# Designing a minibinder against ribosomal protein bL21

The target was the bacterial large ribosomal subunit protein bL21.

Target sequence: MTIAVIATGGKQYIVTKDTKVRVEKIDGKKGDTVTFDTVLLIADDAGKACKLGTPKIAGAVVTAKILRQGRAKKVIIGKYKNKTRYRRTQGHKQYFTEVEISNIQEKKG

Starting binder sequence: DPYYFSNEEYGAIIADIIIMILNFLGYAKSYPAKYLPKNYSKKEVLRKLKRYLKILEKELKKETGDDRKIVKILIKVIKNFIKELSQ

Structure prediction before any mutation:
Amino acid sequence: MTIAVIATGGKQYIVTKDTKVRVEKIDGKKGDTVTFDTVLLIADDAGKACKLGTPKIAGAVVTAKILRQGRAKKVIIGKYKNKTRYRRTQGHKQYFTEVEISNIQEKKG
Amino acid sequence: DPYYFSNEEYGAIIADIIIMILNFLGYAKSYPAKYLPKNYSKKEVLRKLKRYLKILEKELKKETGDDRKIVKILIKVIKNFIKELSQ
Repeated sequence: MTIAVIATGGKQYIVTKDTKVRVEKIDGKKGDTVTFDTVLLIADDAGKACKLGTPKIAGAVVTAKILRQGRAKKVIIGKYKNKTRYRRTQGHKQYFTEVEISNIQEKKG
Repeated sequence: DPYYFSNEEYGAIIADIIIMILNFLGYAKSYPAKYLPKNYSKKEVLRKLKRYLKILEKELKKETGDDRKIVKILIKVIKNFIKELSQ
């Protein structure tokens, strides 16, 4: 399994091939291919040293396919470590693009 | 009521680690981050890496399937950084 960390829309996401990730909205329709060319890290489970960006890995890309556009609550939990019950949620309705990761390429080539 | 980290939350942890390491190594001025004006000492970077490692080891106990594999890779990445910086 190979993982990457991409940056898009001012946020960072860990991704793996064939997984679904909700990212900050990107223009496009279901089936469109998107390319993330800001890749901060690539690592795998083979135990080798990771490839680290300075600040991004030159030539690395992650490709994905848009599955849908949506809007959903984003739950922010970090401030609810009090002794009160977890019955309350905080959320901001945020537009997102759901993508399926097609490939993680260490070097465009 | 278990809480599971999202792909974005894992991404933010790794991005914070990358920024700290690049700042310590002197590359950080080309990276737009709100924490950039401070040069991190080696001690501070190692302390934060060890803290993130403990957080991820706790998260690993809660995760299953592919998410567990992802957390294992992240733990290896952090351990390798700690090893390299401790030399």

All structures and binding effects described here were computed and should not be taken as experimental findings.

## The faces of helices 1 and 3

The first candidate combined Y10R and K76Y. In the parent, initially the starting binder, Y10 lay against target I14, while K76 grazed target D45 and G47. Predicted engagement with the target faded. R10 found no stable partner, Y76 made only glancing contacts, and binder N7 lost its backbone-to-backbone hydrogen bond with target I14. Arginine was probably a poor cover for that hydrophobic residue.

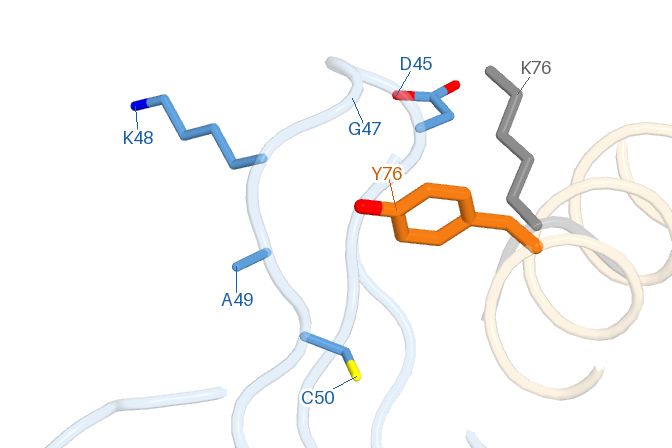
K76Y near target D45, G47 and K48, with the old side chain gray, the new one orange and target residues blue. Throughout, dashed lines are the polar contacts of just the one model drawn; some don't hold up in repeat predictions, and the text doesn't count them.

D1W and I73Y changed a loop residue with no lasting contact and a helix 3 isoleucine nestled among target M1, I3, A43, D44 and D45. The variant was predicted to be a far worse binder than the parent. It could not be placed reliably, though tyrosine may have been too large for the isoleucine's niche.

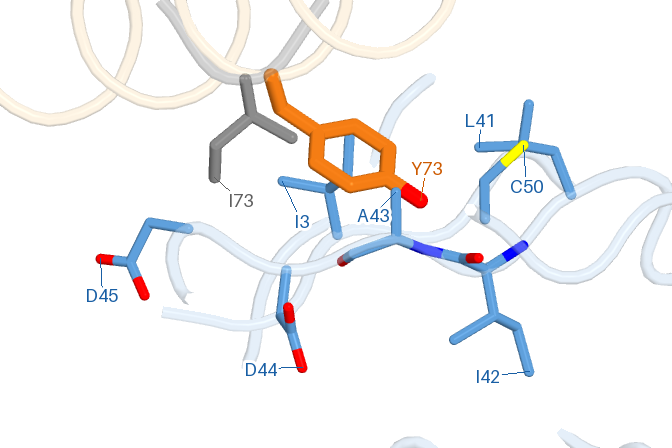
I73Y near target I3, A43, D44 and D45, with the variant laid onto the parent's pose.

Next came A12H, I70W and N80F. Binder A12 and N80 skimmed target Q12 and K48, respectively, and I70 rested on target I3, I14 and T16. Per the model, the combination probably lowered affinity. W70 reached target V15 and T19 but left I3, and F80 met target A49 and C50. The binder shifted and N7 lost its backbone pairing, suggesting that bulk gained contacts at helix 1's expense.

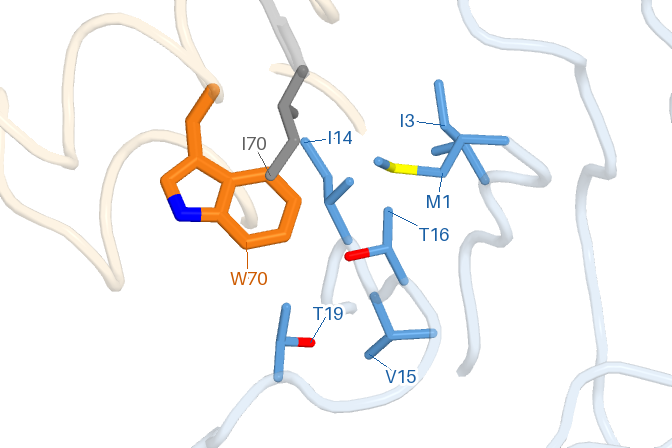
I70W among target I3, I14, V15, T16 and T19.

N7V was paired with N80Y. Binder N7 hydrogen-bonded to the backbone of target I14 and touched V21, whereas N80 was peripheral. The variant showed essentially unchanged predicted binding. V7 lost the hydrogen bonds, and binder E8 its salt bridge to target K11. New contacts in the shifted pose, including Y80 against target C50, may have compensated.

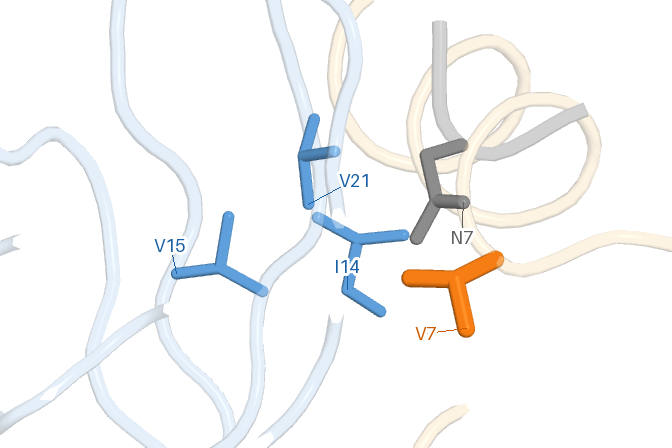
N7V beside target I14, V15 and V21.

A15G and F81N replaced binder residues lying against target Q12 and L52, respectively. Edited this way, the binder was expected to hold the target less strongly. G15 lost its contact, N81 scarcely reached the leucine, and the pose moved. Exchanging an aromatic ring for a small polar amide plausibly cost hydrophobic burial, although the substitutions were not separated.

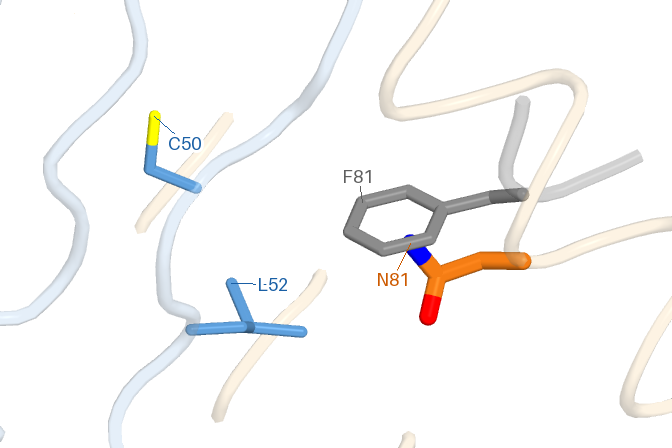
F81N beside target C50 and L52.

## The loops and the surface around target M1

Y3L, A12L and S30F altered the binder's margins: Y3 had no regular partner, while A12 and S30 brushed target Q12 and P55. Together they were expected to weaken the complex. None of the new side chains settled on the target, and the binder moved, losing N7's backbone pairing. Why these peripheral changes displaced it was unclear.

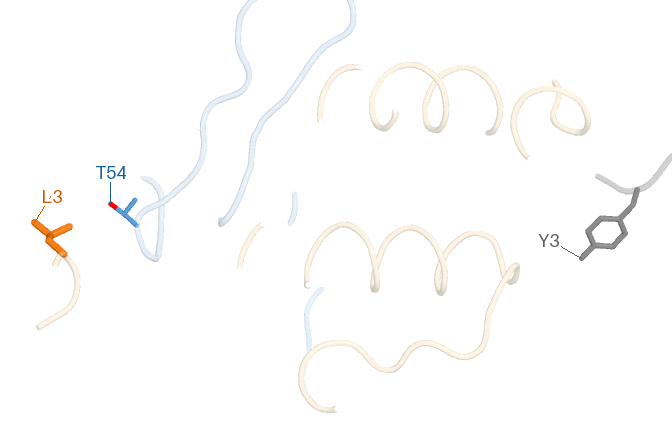
Y3L and target T54, with the parent laid onto the new pose.

N7F and I73Y replaced the asparagine bonded to target I14 and the isoleucine seated by target I3 and A43. Predicted engagement faded sharply, and no dependable pose emerged. Both candidates carrying I73Y had now behaved this way, pointing to crowding at position 73, though neither tested it alone.

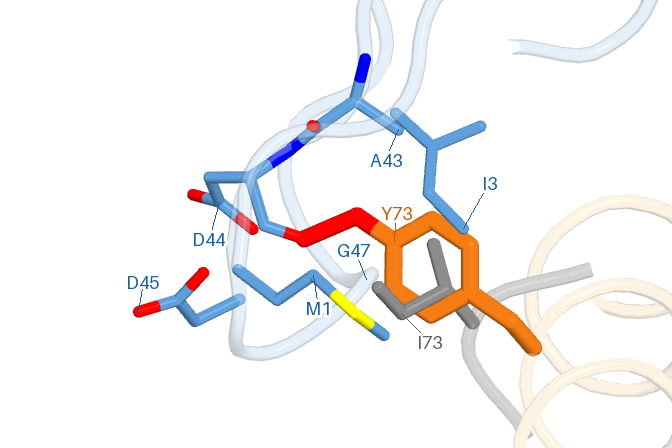
I73Y near target M1, I3, A43, D44 and D45.

A15R and I73L changed the alanine facing target Q12 and that same isoleucine. The model rated this variant a worse binder than the parent. R15 gained a hydrogen bond to target Q12, but L73 let go of target A43 and D44, and N7's backbone pairing disappeared as the binder shifted. Even isoleucine's branching pattern may have mattered here.

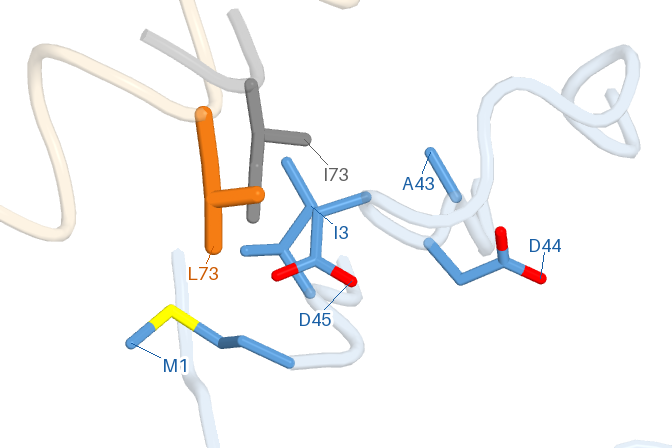
I73L among target M1, I3, A43, D44 and D45.

L25K and D66K introduced lysines at a position without stable contact and at one touching target M1. Per the model, affinity probably stayed about the same. K25 remained unengaged, while K66 extended to target T16 and T19 and hydrogen-bonded to the backbone of K17. The pose shifted, and the extra contacts brought no evident net benefit.

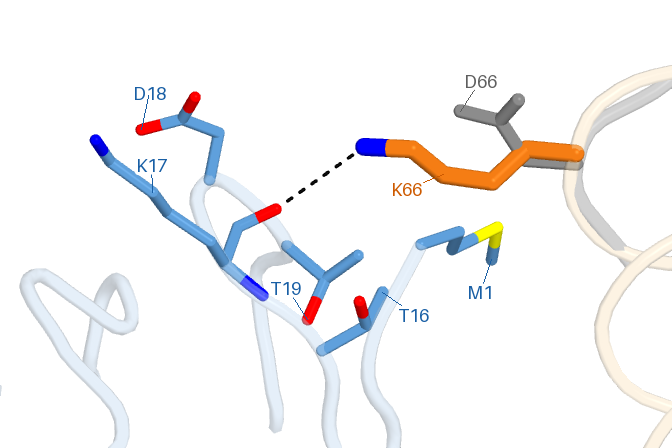
D66K near target M1, T16, K17 and T19.

Y3H, K69Y and F81H were tested together. Binder Y3 was unengaged, K69 leaned on target M1, and F81 covered target L52. The variant showed much poorer predicted binding. With no trustworthy pose, the cause was unresolved, though histidine, like asparagine earlier, put a more polar group opposite the leucine.

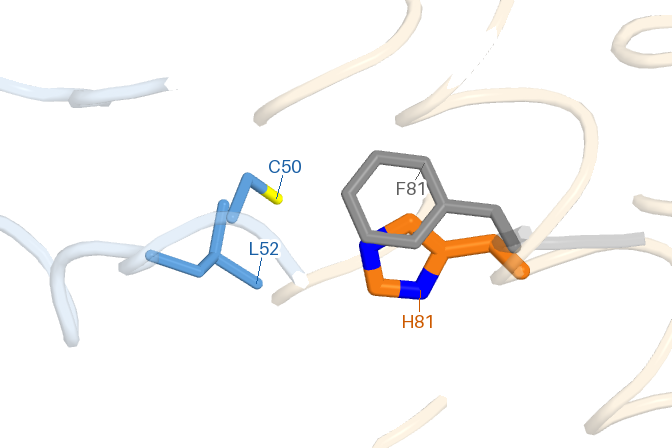
F81H near target C50 and L52, with the variant laid onto the parent's pose.

## Around target I14, L40 and L41

N7W, I14F and S30Y enlarged the binder's hydrogen-bonding asparagine, its isoleucine on target V5 and L41, and its serine near target P55. So edited, it was expected to bind less strongly. Binder F14 added contact with target I14, and Y30 lay on target P55. However, W7 lost hold and E8 left target K11 and Y13, losses that apparently outweighed the aromatic packing.

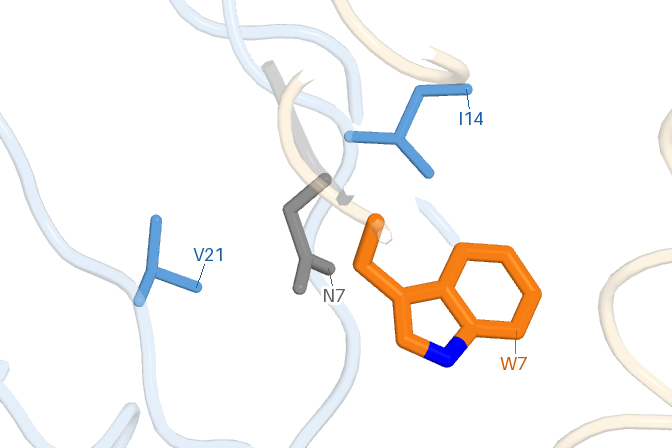
N7W near target I14 and V21.

D66I and I70L changed the helix 3 residues touching target M1 and the target I3, I14 and T16 patch, respectively. The pair was expected to weaken the complex. I66 found no partner, and L70 kept only target T16. As with tryptophan, position 70 lost target I3 in a shifted pose, suggesting that isoleucine's shape fitted better.

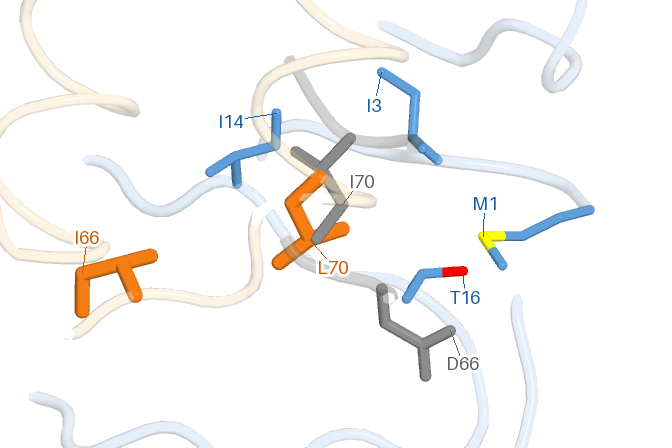
I70L and D66I near target M1, I3, I14 and T16.

I18F came with K69V. Binder I18 sat on target L40 and L52, and K69 on target M1. Predicted engagement declined. F18 added target L41 and V69 retained M1, but binder E8 lost its packing against target K11, and L22 against target P55. The larger ring may have disturbed its neighbors without moving the whole binder.

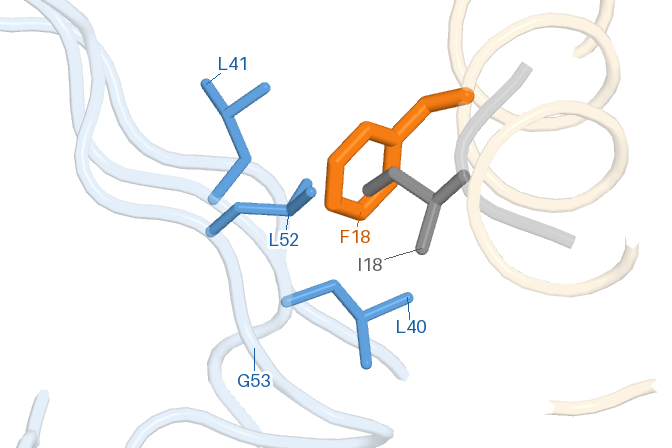
I18F against target L40, L41 and L52.

N7F, I21V and F81M changed the asparagine bonded to target I14, an unengaged isoleucine and the ring on target L52. This was a worse binder than the parent in the prediction. Neither F7 nor V21 held the target, and M81 only grazed target L41. As in the other placed variants lacking N7, the E8 salt bridge vanished, suggesting that the asparagine helped position its neighbor.

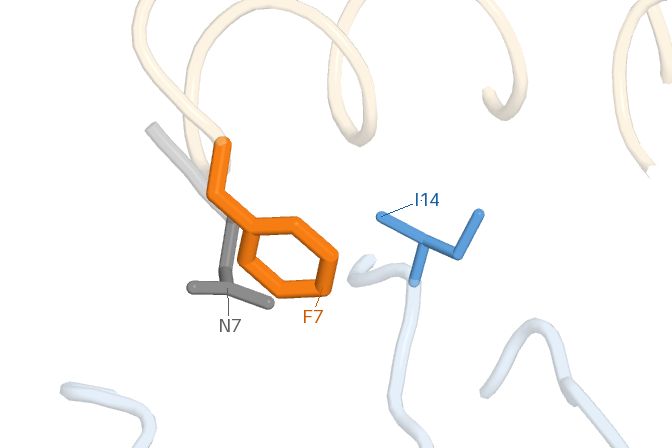
N7F near target I14, with the parent laid onto the new pose.

## The loops and the middle of helix 1

D1Q and P32S altered loop residues that made no sustained target contact. Per the model, they probably left affinity much as it was. The replacements also stayed unengaged, consistent with tolerant positions outside the interface.

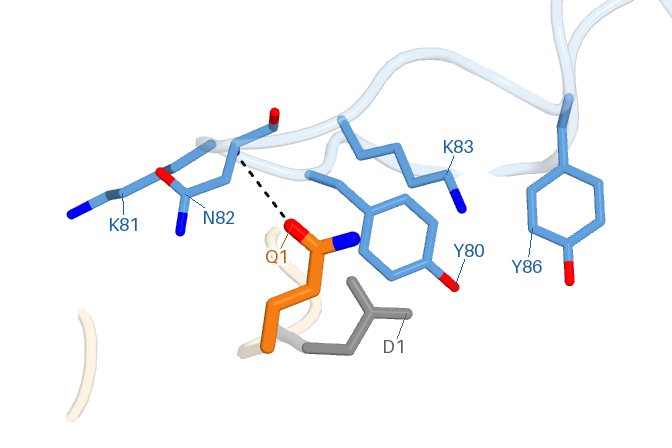
D1Q with target Y80, K81, N82, K83 and Y86.

I14M was combined with Y27Q. Binder I14 rested on target V5 and L41, while Y27 had no stable partner. The variant showed far better predicted binding and became the parent. M14 kept target V5 and exchanged L41 for target I14, from which binder N7 and I70 withdrew some packing. Q27 merely brushed target T54. Flexible, unbranched methionine may have fitted between the target's strand residues better, but its contribution was not isolated.

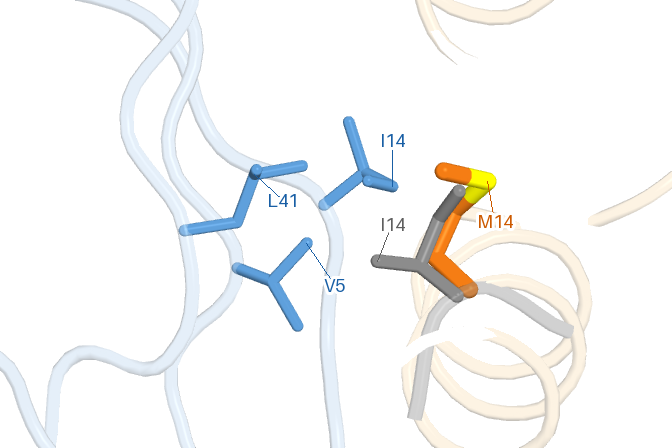
I14M among target V5, I14 and L41.

On this new parent came A15G, G26K and D66K. Binder A15 touched target Q12, G26 was unengaged, and D66 touched target M1. With these substitutions the binder was expected to hold more strongly, and all were carried forward. K66 reached target T19 and again bonded to the K17 backbone, G15 eased away from target Q12, K26 stayed free, and binder I18 gained target V5. Since A15G and D66K had each appeared earlier without improvement, the benefit probably depended on the combination or the new background.

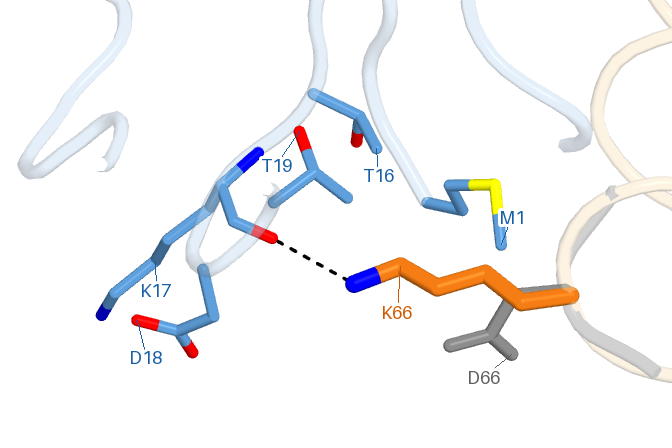
D66K beside target M1, K17 and T19.

P2D, M14F and N80S changed the methionine on target V5 and I14, along with residues lacking regular contact. They were expected to weaken the complex greatly. D2 and S80 remained unengaged, while F14 kept target I14 but lost V5. Phenylalanine had reached target V5 in its earlier, also unfavorable, candidate, so the rigid ring's overall fit may have mattered more than that contact.

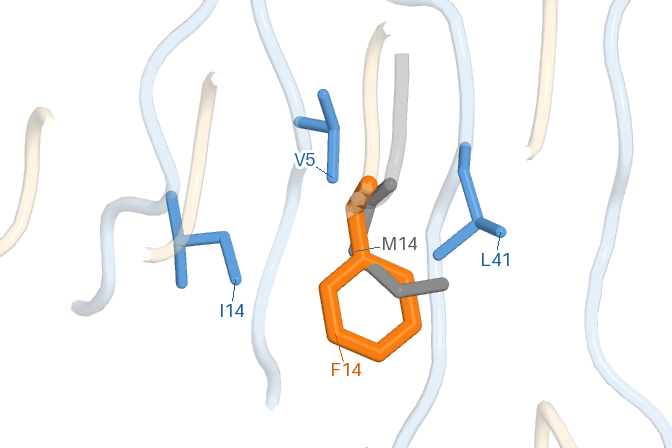
M14F near target V5, I14 and L41.

Y3P, I18T and Q27E followed. Binder Y3 was free, I18 spanned target V5, L40, L41 and L52, and Q27 brushed target T54. Predicted engagement fell steeply. T18 retained only target L40 and L52, neither P3 nor E27 held the target, and binder I70 lost target I3. Smaller, polar threonine probably covered this hydrophobic patch poorly.

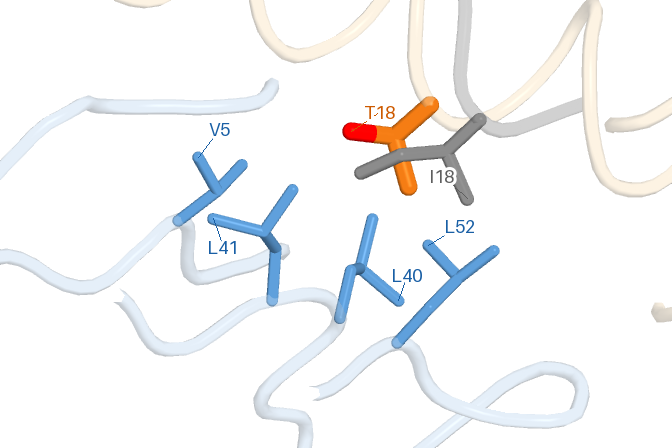
I18T among target V5, L40, L41 and L52.

## The whole interface

The best design carried I14M, A15G, G26K, Y27Q and D66K. It had a confidently modelled interface and was predicted to bind far better than the starting binder.

Final binder sequence: DPYYFSNEEYGAIMGDIIIMILNFLKQAKSYPAKYLPKNYSKKEVLRKLKRYLKILEKELKKETGKDRKIVKILIKVIKNFIKELSQ

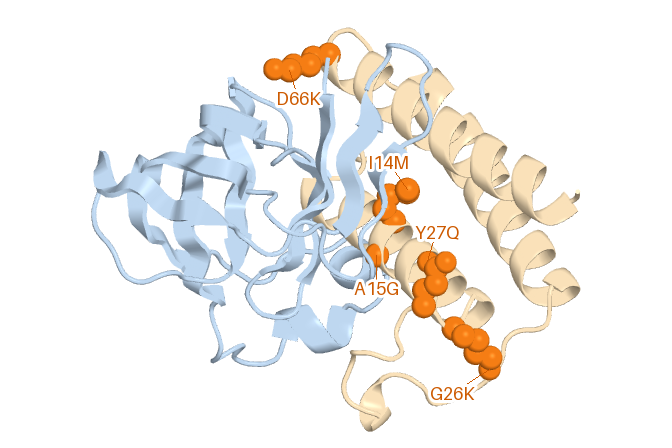
The final complex, with the target pale blue, the binder pale orange and side chains differing from the start as orange spheres.

The predictions favored a closely fitted hydrophobic face, although substitutions were always tested in groups. On helix 1, this meant flexible M14 against target V5 and I14, aliphatic I18 over target V5, L40, L41 and L52, and Y10 covering target I14. On helix 3, they favored isoleucines at 70 and 73 around target I3, and hydrophobic, aromatic F81 near target C50 and L52.

Polar contacts bordered this face: binder N7 bonded to the target I14 backbone, E8 paired with target K11, and K66 reached the target K17 backbone. The predictions generally disfavored aromatics at binder positions 7, 14, 18, 70 and 73, leucine at 70 or 73, and polar replacements at 18 or 81. Added contacts often failed to help when the existing fit was disturbed.